Scientist: A tryptophan lies among other aromatic rings on the strands of this target, a cold shock domain-containing protein from a Caldilineaceae bacterium. The binder is a nanobody, and both chains are numbered sequentially, without an antibody scheme.

Target: MSKPKLQDQTLFCSRCGISFVWSVQEQDADGAAEGNTTPRFCPGCRYLLPGENRERGLVKWYNVRKRYGFITRAEGADLFVHGSALSKASRLHPGDLVEFDVEADPRGPTARSVKILVQADKSVT

Starting nanobody: EVQLVESGGGLVQAGGSLRLSCVASGISIGDSPNAWYRQPPGNERDWVATIVEEFTAYADSVKGRFTVSRDNAKNTLYLQMNSLEPEDTATYYCWDNDAEIWGQGTLVTVSS

Co-folded model of the target and the binder:
Amino acid sequence: MSKPKLQDQTLFCSRCGISFVWSVQEQDADGAAEGNTTPRFCPGCRYLLPGENRERGLVKWYNVRKRYGFITRAEGADLFVHGSALSKASRLHPGDLVEFDVEADPRGPTARSVKILVQADKSVT
Amino acid sequence: EVQLVESGGGLVQAGGSLRLSCVASGISIGDSPNAWYRQPPGNERDWVATIVEEFTAYADSVKGRFTVSRDNAKNTLYLQMNSLEPEDTATYYCWDNDAEIWGQGTLVTVSS
Repeated sequence: MSKPKLQDQTLFCSRCGISFVWSVQEQDADGAAEGNTTPRFCPGCRYLLPGENRERGLVKWYNVRKRYGFITRAEGADLFVHGSALSKASRLHPGDLVEFDVEADPRGPTARSVKILVQADKSVT
Repeated sequence: EVQLVESGGGLVQAGGSLRLSCVASGISIGDSPNAWYRQPPGNERDWVATIVEEFTAYADSVKGRFTVSRDNAKNTLYLQMNSLEPEDTATYYCWDNDAEIWGQGTLVTVSS
């Protein structure tokens, strides 16, 4: 029963900069004593983030004829995406908000299991 | 019969520049996504940059210092490396997506 004593901690959100409390109850549930990482985002920003192991980004461009393009992320390198990673859509548009997994690929880091969360405004399809 | 051959590696002092070339034969690189990778001594092969059509992406560690480009008339992929640091020391490889082949590599050594 030799666990470190937990105390409420004040952390700063990496996205918006606001301070927030990481309570003892949250730390215990998060497994902080077992070496899990501290939260990077405040509760508000966590609501806007994707589920576990998923990322979000904006489509930078997409070549419909060749079925590939790039996605820009808040952190990390731009991601390659091929149309085969799309589940329901036949294409992407610049500015689409998407959610995806990231995998290593000889073409560089690549998006998989891409879902469109919000379509960009467009004048033509 | 299909191959990629890298060249342009060598010894350079920190802060210097090198331009690597990757000449393709038996295929046209202009029809394929291409990438540069590097393998530091004793480490795994790391992605450096990708070019698809006229669009490029870079690893965070090289962004702003390295530029990937292609000359389709010469069937050649380039990597311009500026502001080199000792951590850039590695064997650099080019890769072609459609042929799924690697080049033989060219060694870049950056001295402090």

How do they meet?

Colleague: Every structure and outcome here is computed, and nothing is measured. That tryptophan, the target's W61, forms an aromatic patch with Y68, F70 and F80, which the nanobody covers mainly with CDR2. Nearby, a target loop including P106 and R107 meets CDR1, CDR2, CDR3 and the framework.

Scientist: Mutations are always in the nanobody, and the partners we name are the target's. The start is our running best. What do P33W and V52Y do?

Colleague: The design ranks worse. P33 in CDR1 rests against Y68 and R107, and V52 in CDR2 against Y68, F70 and F80. With two large rings there, no reliable pose emerges, perhaps for lack of room.

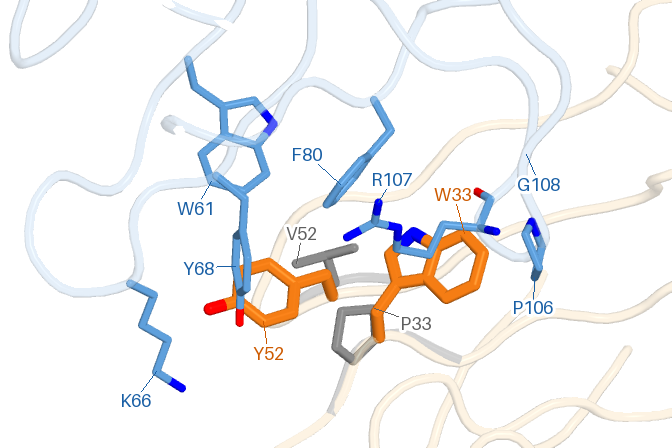
P33W and V52Y laid onto the earlier pose near Y68, F80 and R107, with old side chains gray, new ones orange and target residues blue. Here and below, any dashes link polar atoms that lie close in one sampled model; the description keeps to bonds found in a majority of the models.

Scientist: What about Y58F with W95R?

Colleague: That is predicted to bind worse. Y58 in CDR2 only grazes A77, but W95 in CDR3 lies against P106. Proline packs well on aromatic faces, which a flexible, charged arginine may replace poorly. The new placement is uncertain.

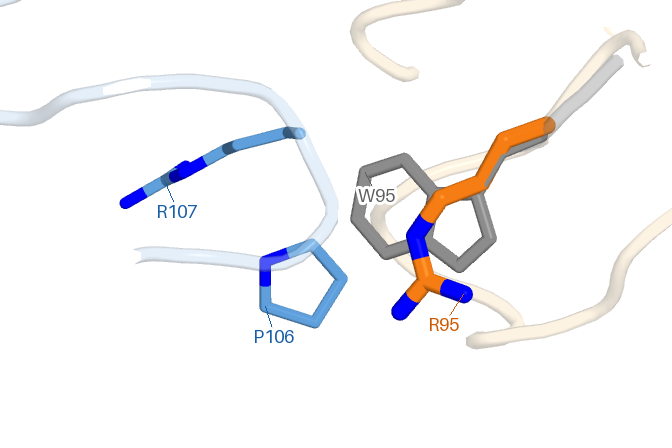
W95R beside the target's P106 and R107.

Scientist: And F55Y with W95Q?

Colleague: The pair is predicted to be deleterious, with no dependable pose. F55 in CDR2 sits against W61 and F70. Tyrosine adds a hydroxyl at that nonpolar contact, while glutamine removes the ring beside P106. Either could matter.

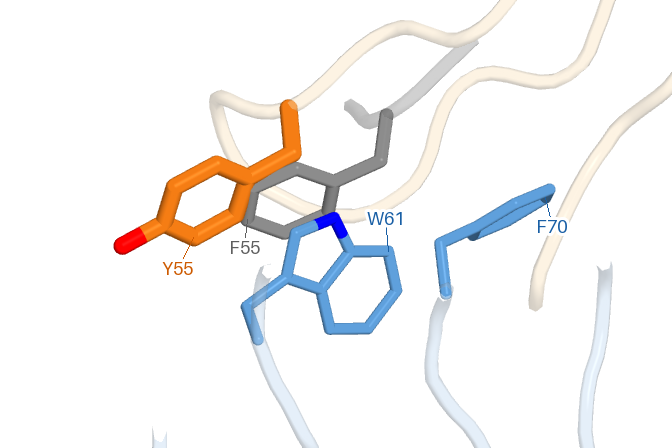
F55Y with the target's W61 and F70.

Scientist: How does Y58W with W95L fare?

Colleague: It ranks worse, and the arrangement is unresolved. Leucine keeps position 95 hydrophobic but offers P106 no flat face. The larger ring at 58, where there is little contact to begin with, could also contribute.

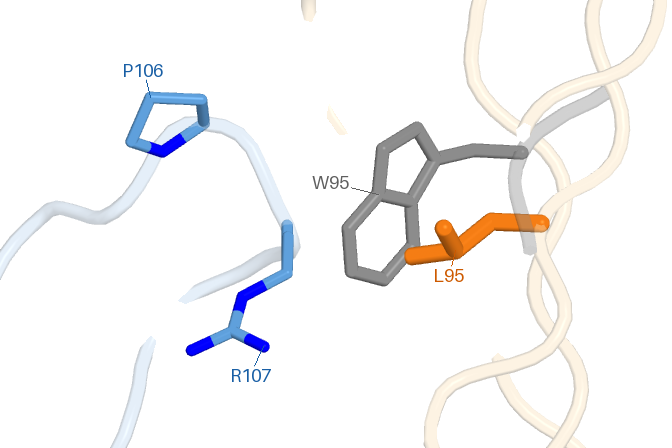
W95L near the target's P106 and R107.

Scientist: Suppose we combine V52P and F55W?

Colleague: Predicted binding is worse. Both positions face the aromatic patch. Proline constrains the backbone and removes an amide hydrogen, and tryptophan needs more space against W61 and F70. Without a trustworthy pose, these remain possible causes.

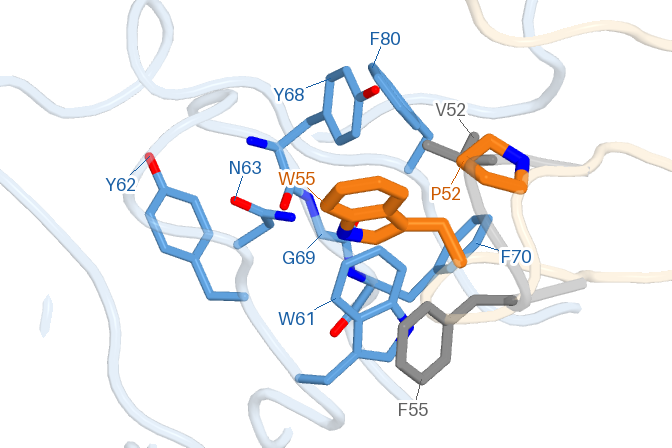
V52P and F55W laid onto the earlier pose by W61, Y68, F70 and F80.

Scientist: What happens with S28T and F55Y?

Colleague: This design ranks worse and finds no convincing fit. S28 in CDR1 has no lasting contact with the target, so suspicion falls on the new hydroxyl near W61 and F70, though threonine could affect its own loop.

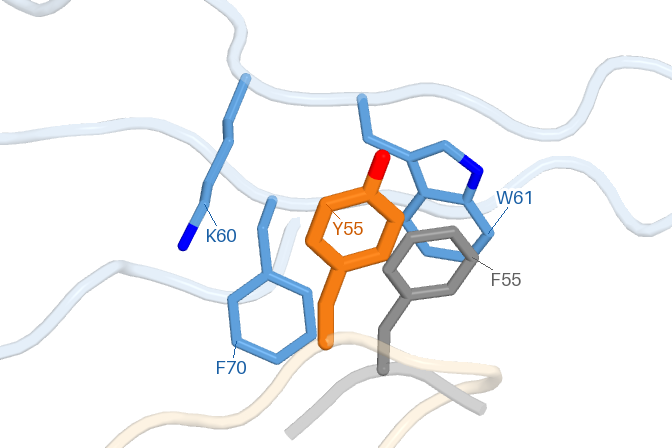
F55Y beside the target's K60, W61 and F70.

Scientist: And F55M with A57I?

Colleague: They are predicted to be deleterious together. F55 and A57, both in CDR2, share F70 as a partner. Methionine gives up ring-to-ring packing, and isoleucine adds bulk close to the backbone. The model cannot place the result reliably.

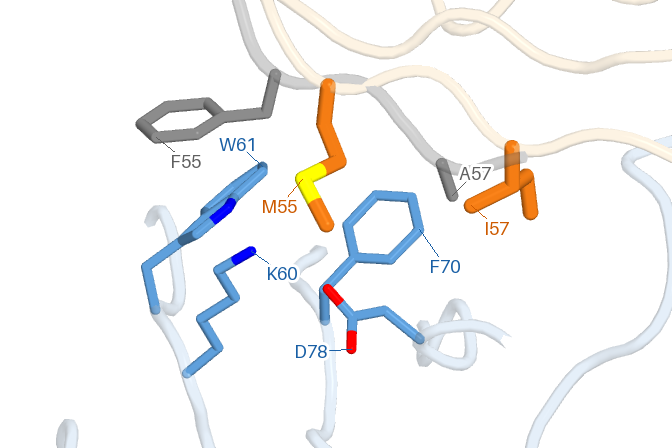
F55M and A57I near the target's W61, F70 and D78.

Scientist: What of F55W with W95Q?

Colleague: It is predicted to bind worse, with the pose in doubt. This enlarges the ring against W61 and F70 and removes the one against P106, disturbing both halves of the site.

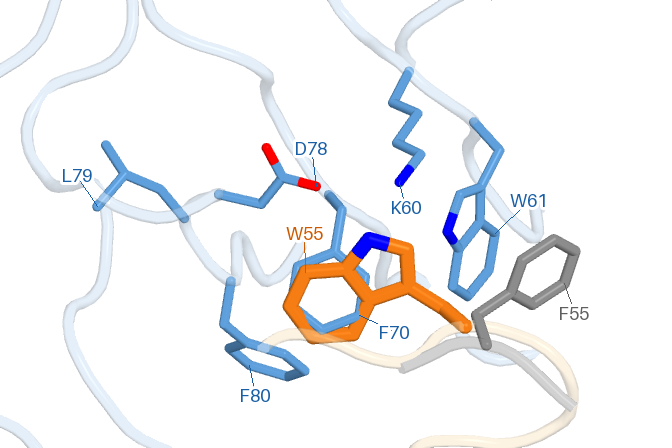
F55W laid onto the earlier pose near W61 and F70.

Scientist: How about A35W with V52I?

Colleague: That ranks worse. A35 in CDR1 just brushes P106, but a light contact need not mean space for tryptophan. Isoleucine also adds a carbon against Y68, F70 and F80. Crowding is plausible, although no clear pose confirms it.

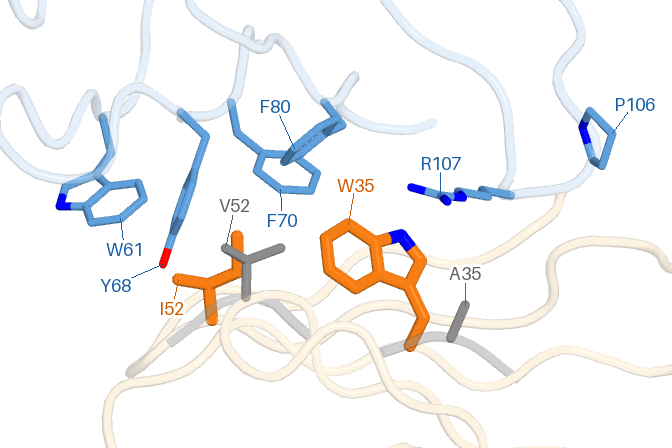
A35W and V52I by the target's Y68, F70, F80 and P106.

Scientist: And V52I with A57S?

Colleague: The combination is predicted to be deleterious, and its docking is uncertain. Both residues it replaces touch F70. Isoleucine may be too large, or serine's hydroxyl may be unwelcome against that ring.

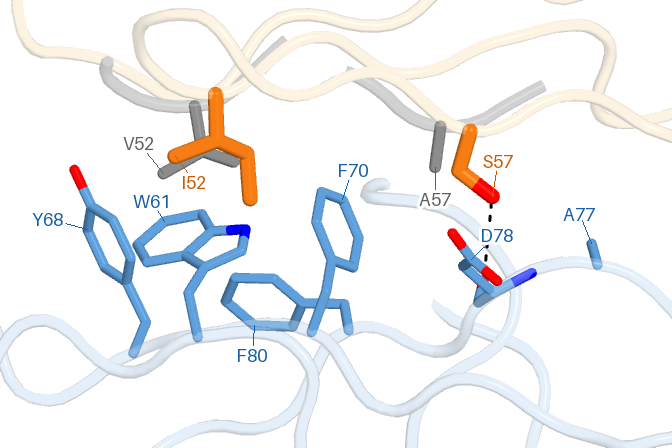
V52I and A57S near the target's Y68, F70 and F80.

Scientist: What do P33V and V52A give?

Colleague: This design is predicted to bind better and becomes the running best. V33 keeps Y68 and R107 and also reaches F80, which the smaller A52 gives up while retaining Y68 and F70. The backbone of the nanobody's D31 gains a hydrogen bond to K66. I infer that less bulk at 52 lets the loops settle, but the two mutations share the credit.

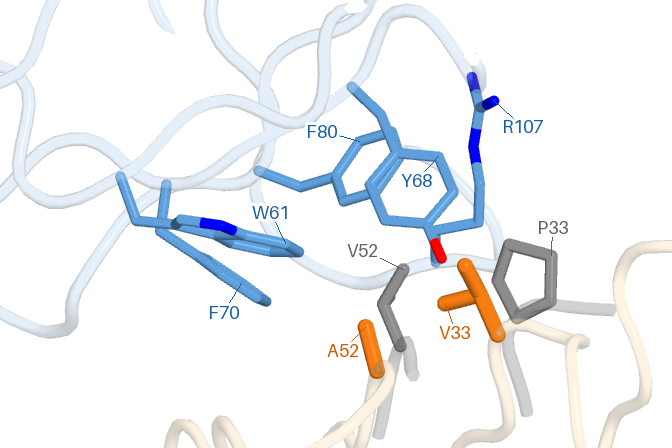
P33V and V52A against the target's Y68, F70, F80 and R107.

Scientist: On that running best, what about A35R and N97I?

Colleague: It ranks far worse, with no credible pose. N97 in CDR3 lies against R107, and isoleucine removes its polar amide. Arginine at 35 puts a long, positive side chain near P106, where it might crowd the loop or repel R107.

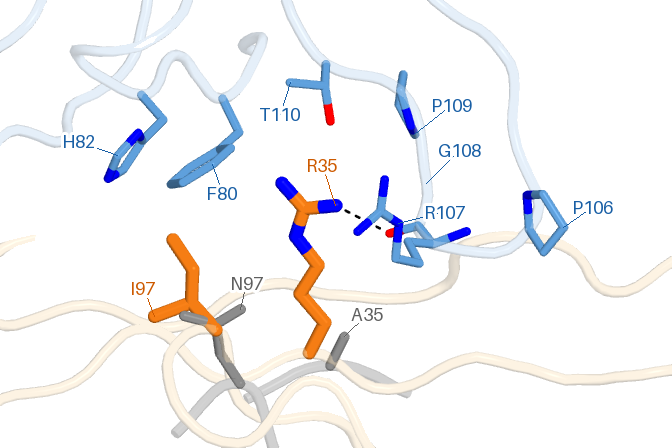
A35R and N97I near the target's P106 and R107.

Scientist: And W95V with N97Y?

Colleague: Predicted binding is much worse. Valine takes away the broad face against P106, while tyrosine adds bulk beside R107. Moving the ring along CDR3 apparently fails to preserve the fit, as no firm placement remains.

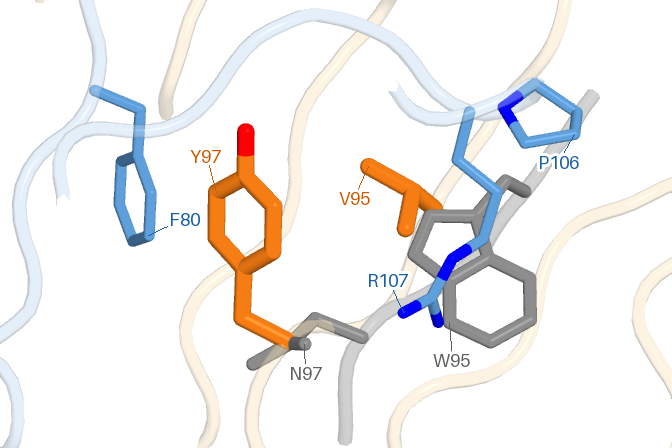
W95V and N97Y by the target's P106 and R107.

Scientist: How do E53Q and N97E fare?

Colleague: They are predicted to be strongly deleterious. In the running best, E53 in CDR2 touches W61 and hydrogen bonds to N63, and glutamine removes its charge. Glutamate at 97 might seem suited to R107, yet the pair yields no reliable complex.

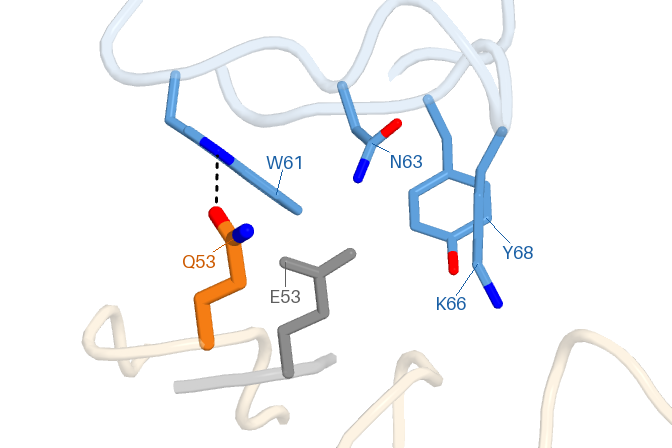
E53Q among the target's W61, N63, K66 and Y68.

Scientist: What about D31H with Y58W?

Colleague: The design ranks far worse. D31 in CDR1 holds K66 through a salt bridge as well as its backbone bond. The variant adopts a different pose, where H31 only skims S14 and R56, and W58 has no stable partner. Losing the charge may contribute.

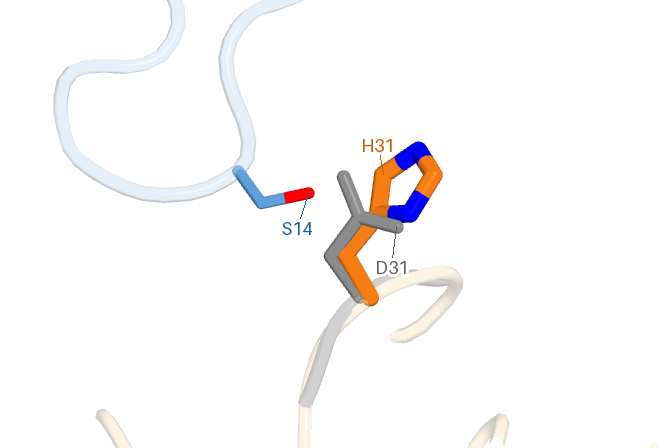
D31H near the target's S14, with the old binder laid onto the new pose.

Scientist: And D31N with F55L?

Colleague: It is predicted to bind much worse, with no well-defined pose. Asparagine has aspartate's shape but cannot form the salt bridge to K66, and leucine removes the ring against W61 and F70. Their effects cannot be separated.

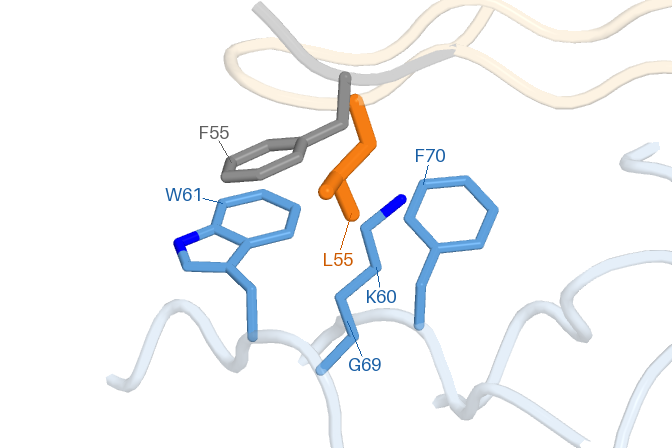
F55L laid onto the earlier pose beside W61 and F70.

Scientist: What comes of E53D with T56G?

Colleague: This ranks far better and is the new running best. The shorter D53 keeps W61 and N63, packs against and hydrogen bonds to Y68, and forms a salt bridge with K66, although the backbone bond from the nanobody's D31 is lost. In CDR2, T56 grazes K60 and D78, whereas G56 grazes K60 and F70. Glycine's flexibility may help seat the carboxylate, but neither mutation is isolated.

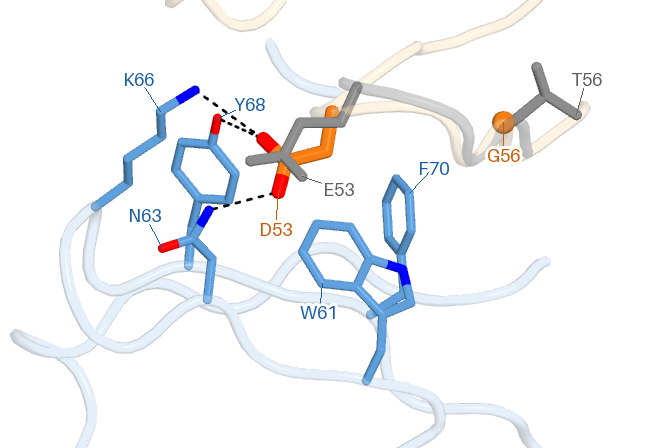
E53D and T56G with the target's W61, N63, K66, Y68 and F70.

Scientist: And A57M with W95Y on top of that?

Colleague: The pair is predicted to be beneficial, and both carry forward. A57 touches only F70, while M57 also reaches D78, L79, F80 and G108. Its long, unbranched chain may fill space that isoleucine and serine cannot. Y95 loses the contact W95 has with R107 in the preceding design but keeps a ring on P106. Either mutation could supply the gain.

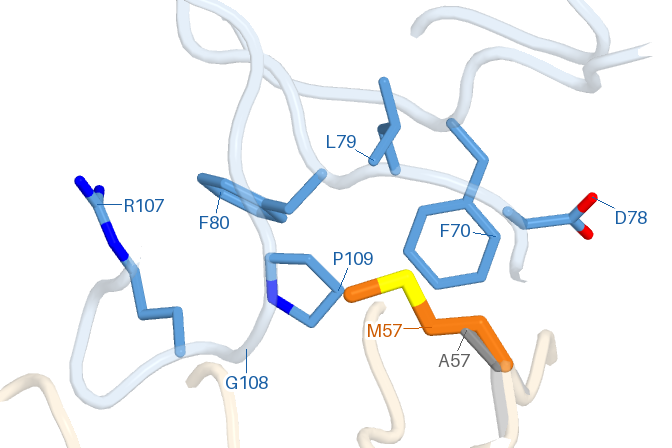
A57M among the target's F70, D78, L79, F80 and G108.

Scientist: Which design is best overall?

Colleague: That one, carrying P33V, V52A, E53D, T56G, A57M and W95Y. It ranks far better than the start, with a confidently predicted interface. In its final model, the backbone bond from the nanobody's D31 to K66 is back, and D53's salt bridge is absent.

Final nanobody: EVQLVESGGGLVQAGGSLRLSCVASGISIGDSVNAWYRQPPGNERDWVATIADEFGMYADSVKGRFTVSRDNAKNTLYLQMNSLEPEDTATYYCYDNDAEIWGQGTLVTVSS

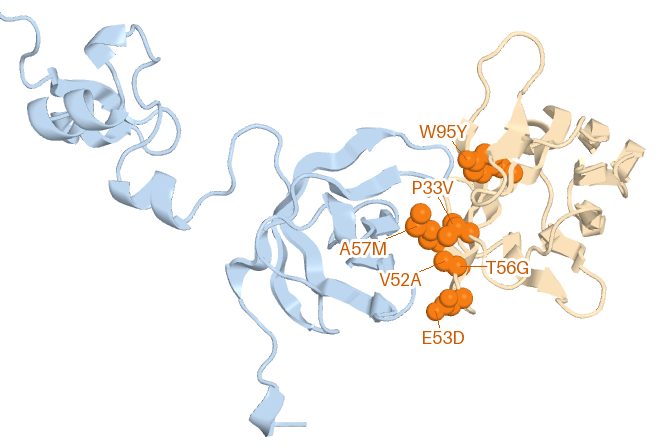
The final complex, with the target pale blue, the nanobody pale orange and side chains that differ from the start as orange spheres.

Scientist: So what does this target want from a binder?

Colleague: Over its aromatic patch, the predictions favor closely fitted nonpolar side chains: valine at 33, alanine at 52, phenylalanine at 55 and methionine at 57, with glycine at 56. At the edge by N63, K66 and Y68, they favor aspartate at 53 and keeping it at 31.

Along the target's loop, they favor an aromatic ring at 95 against P106 and asparagine at 97 beside R107. The nanobody's Y37 and T50 hydrogen bond to that loop's backbone, and its W47 covers A77, G108 and P109, though none of the three is varied.

The predictions disfavor large residues at 35 or 52, tryptophan at 33, replacing F55 or N97, removing the ring at 95, and losing the acids at 31 or 53. Since every design changes two positions, these preferences are inferred from pairs.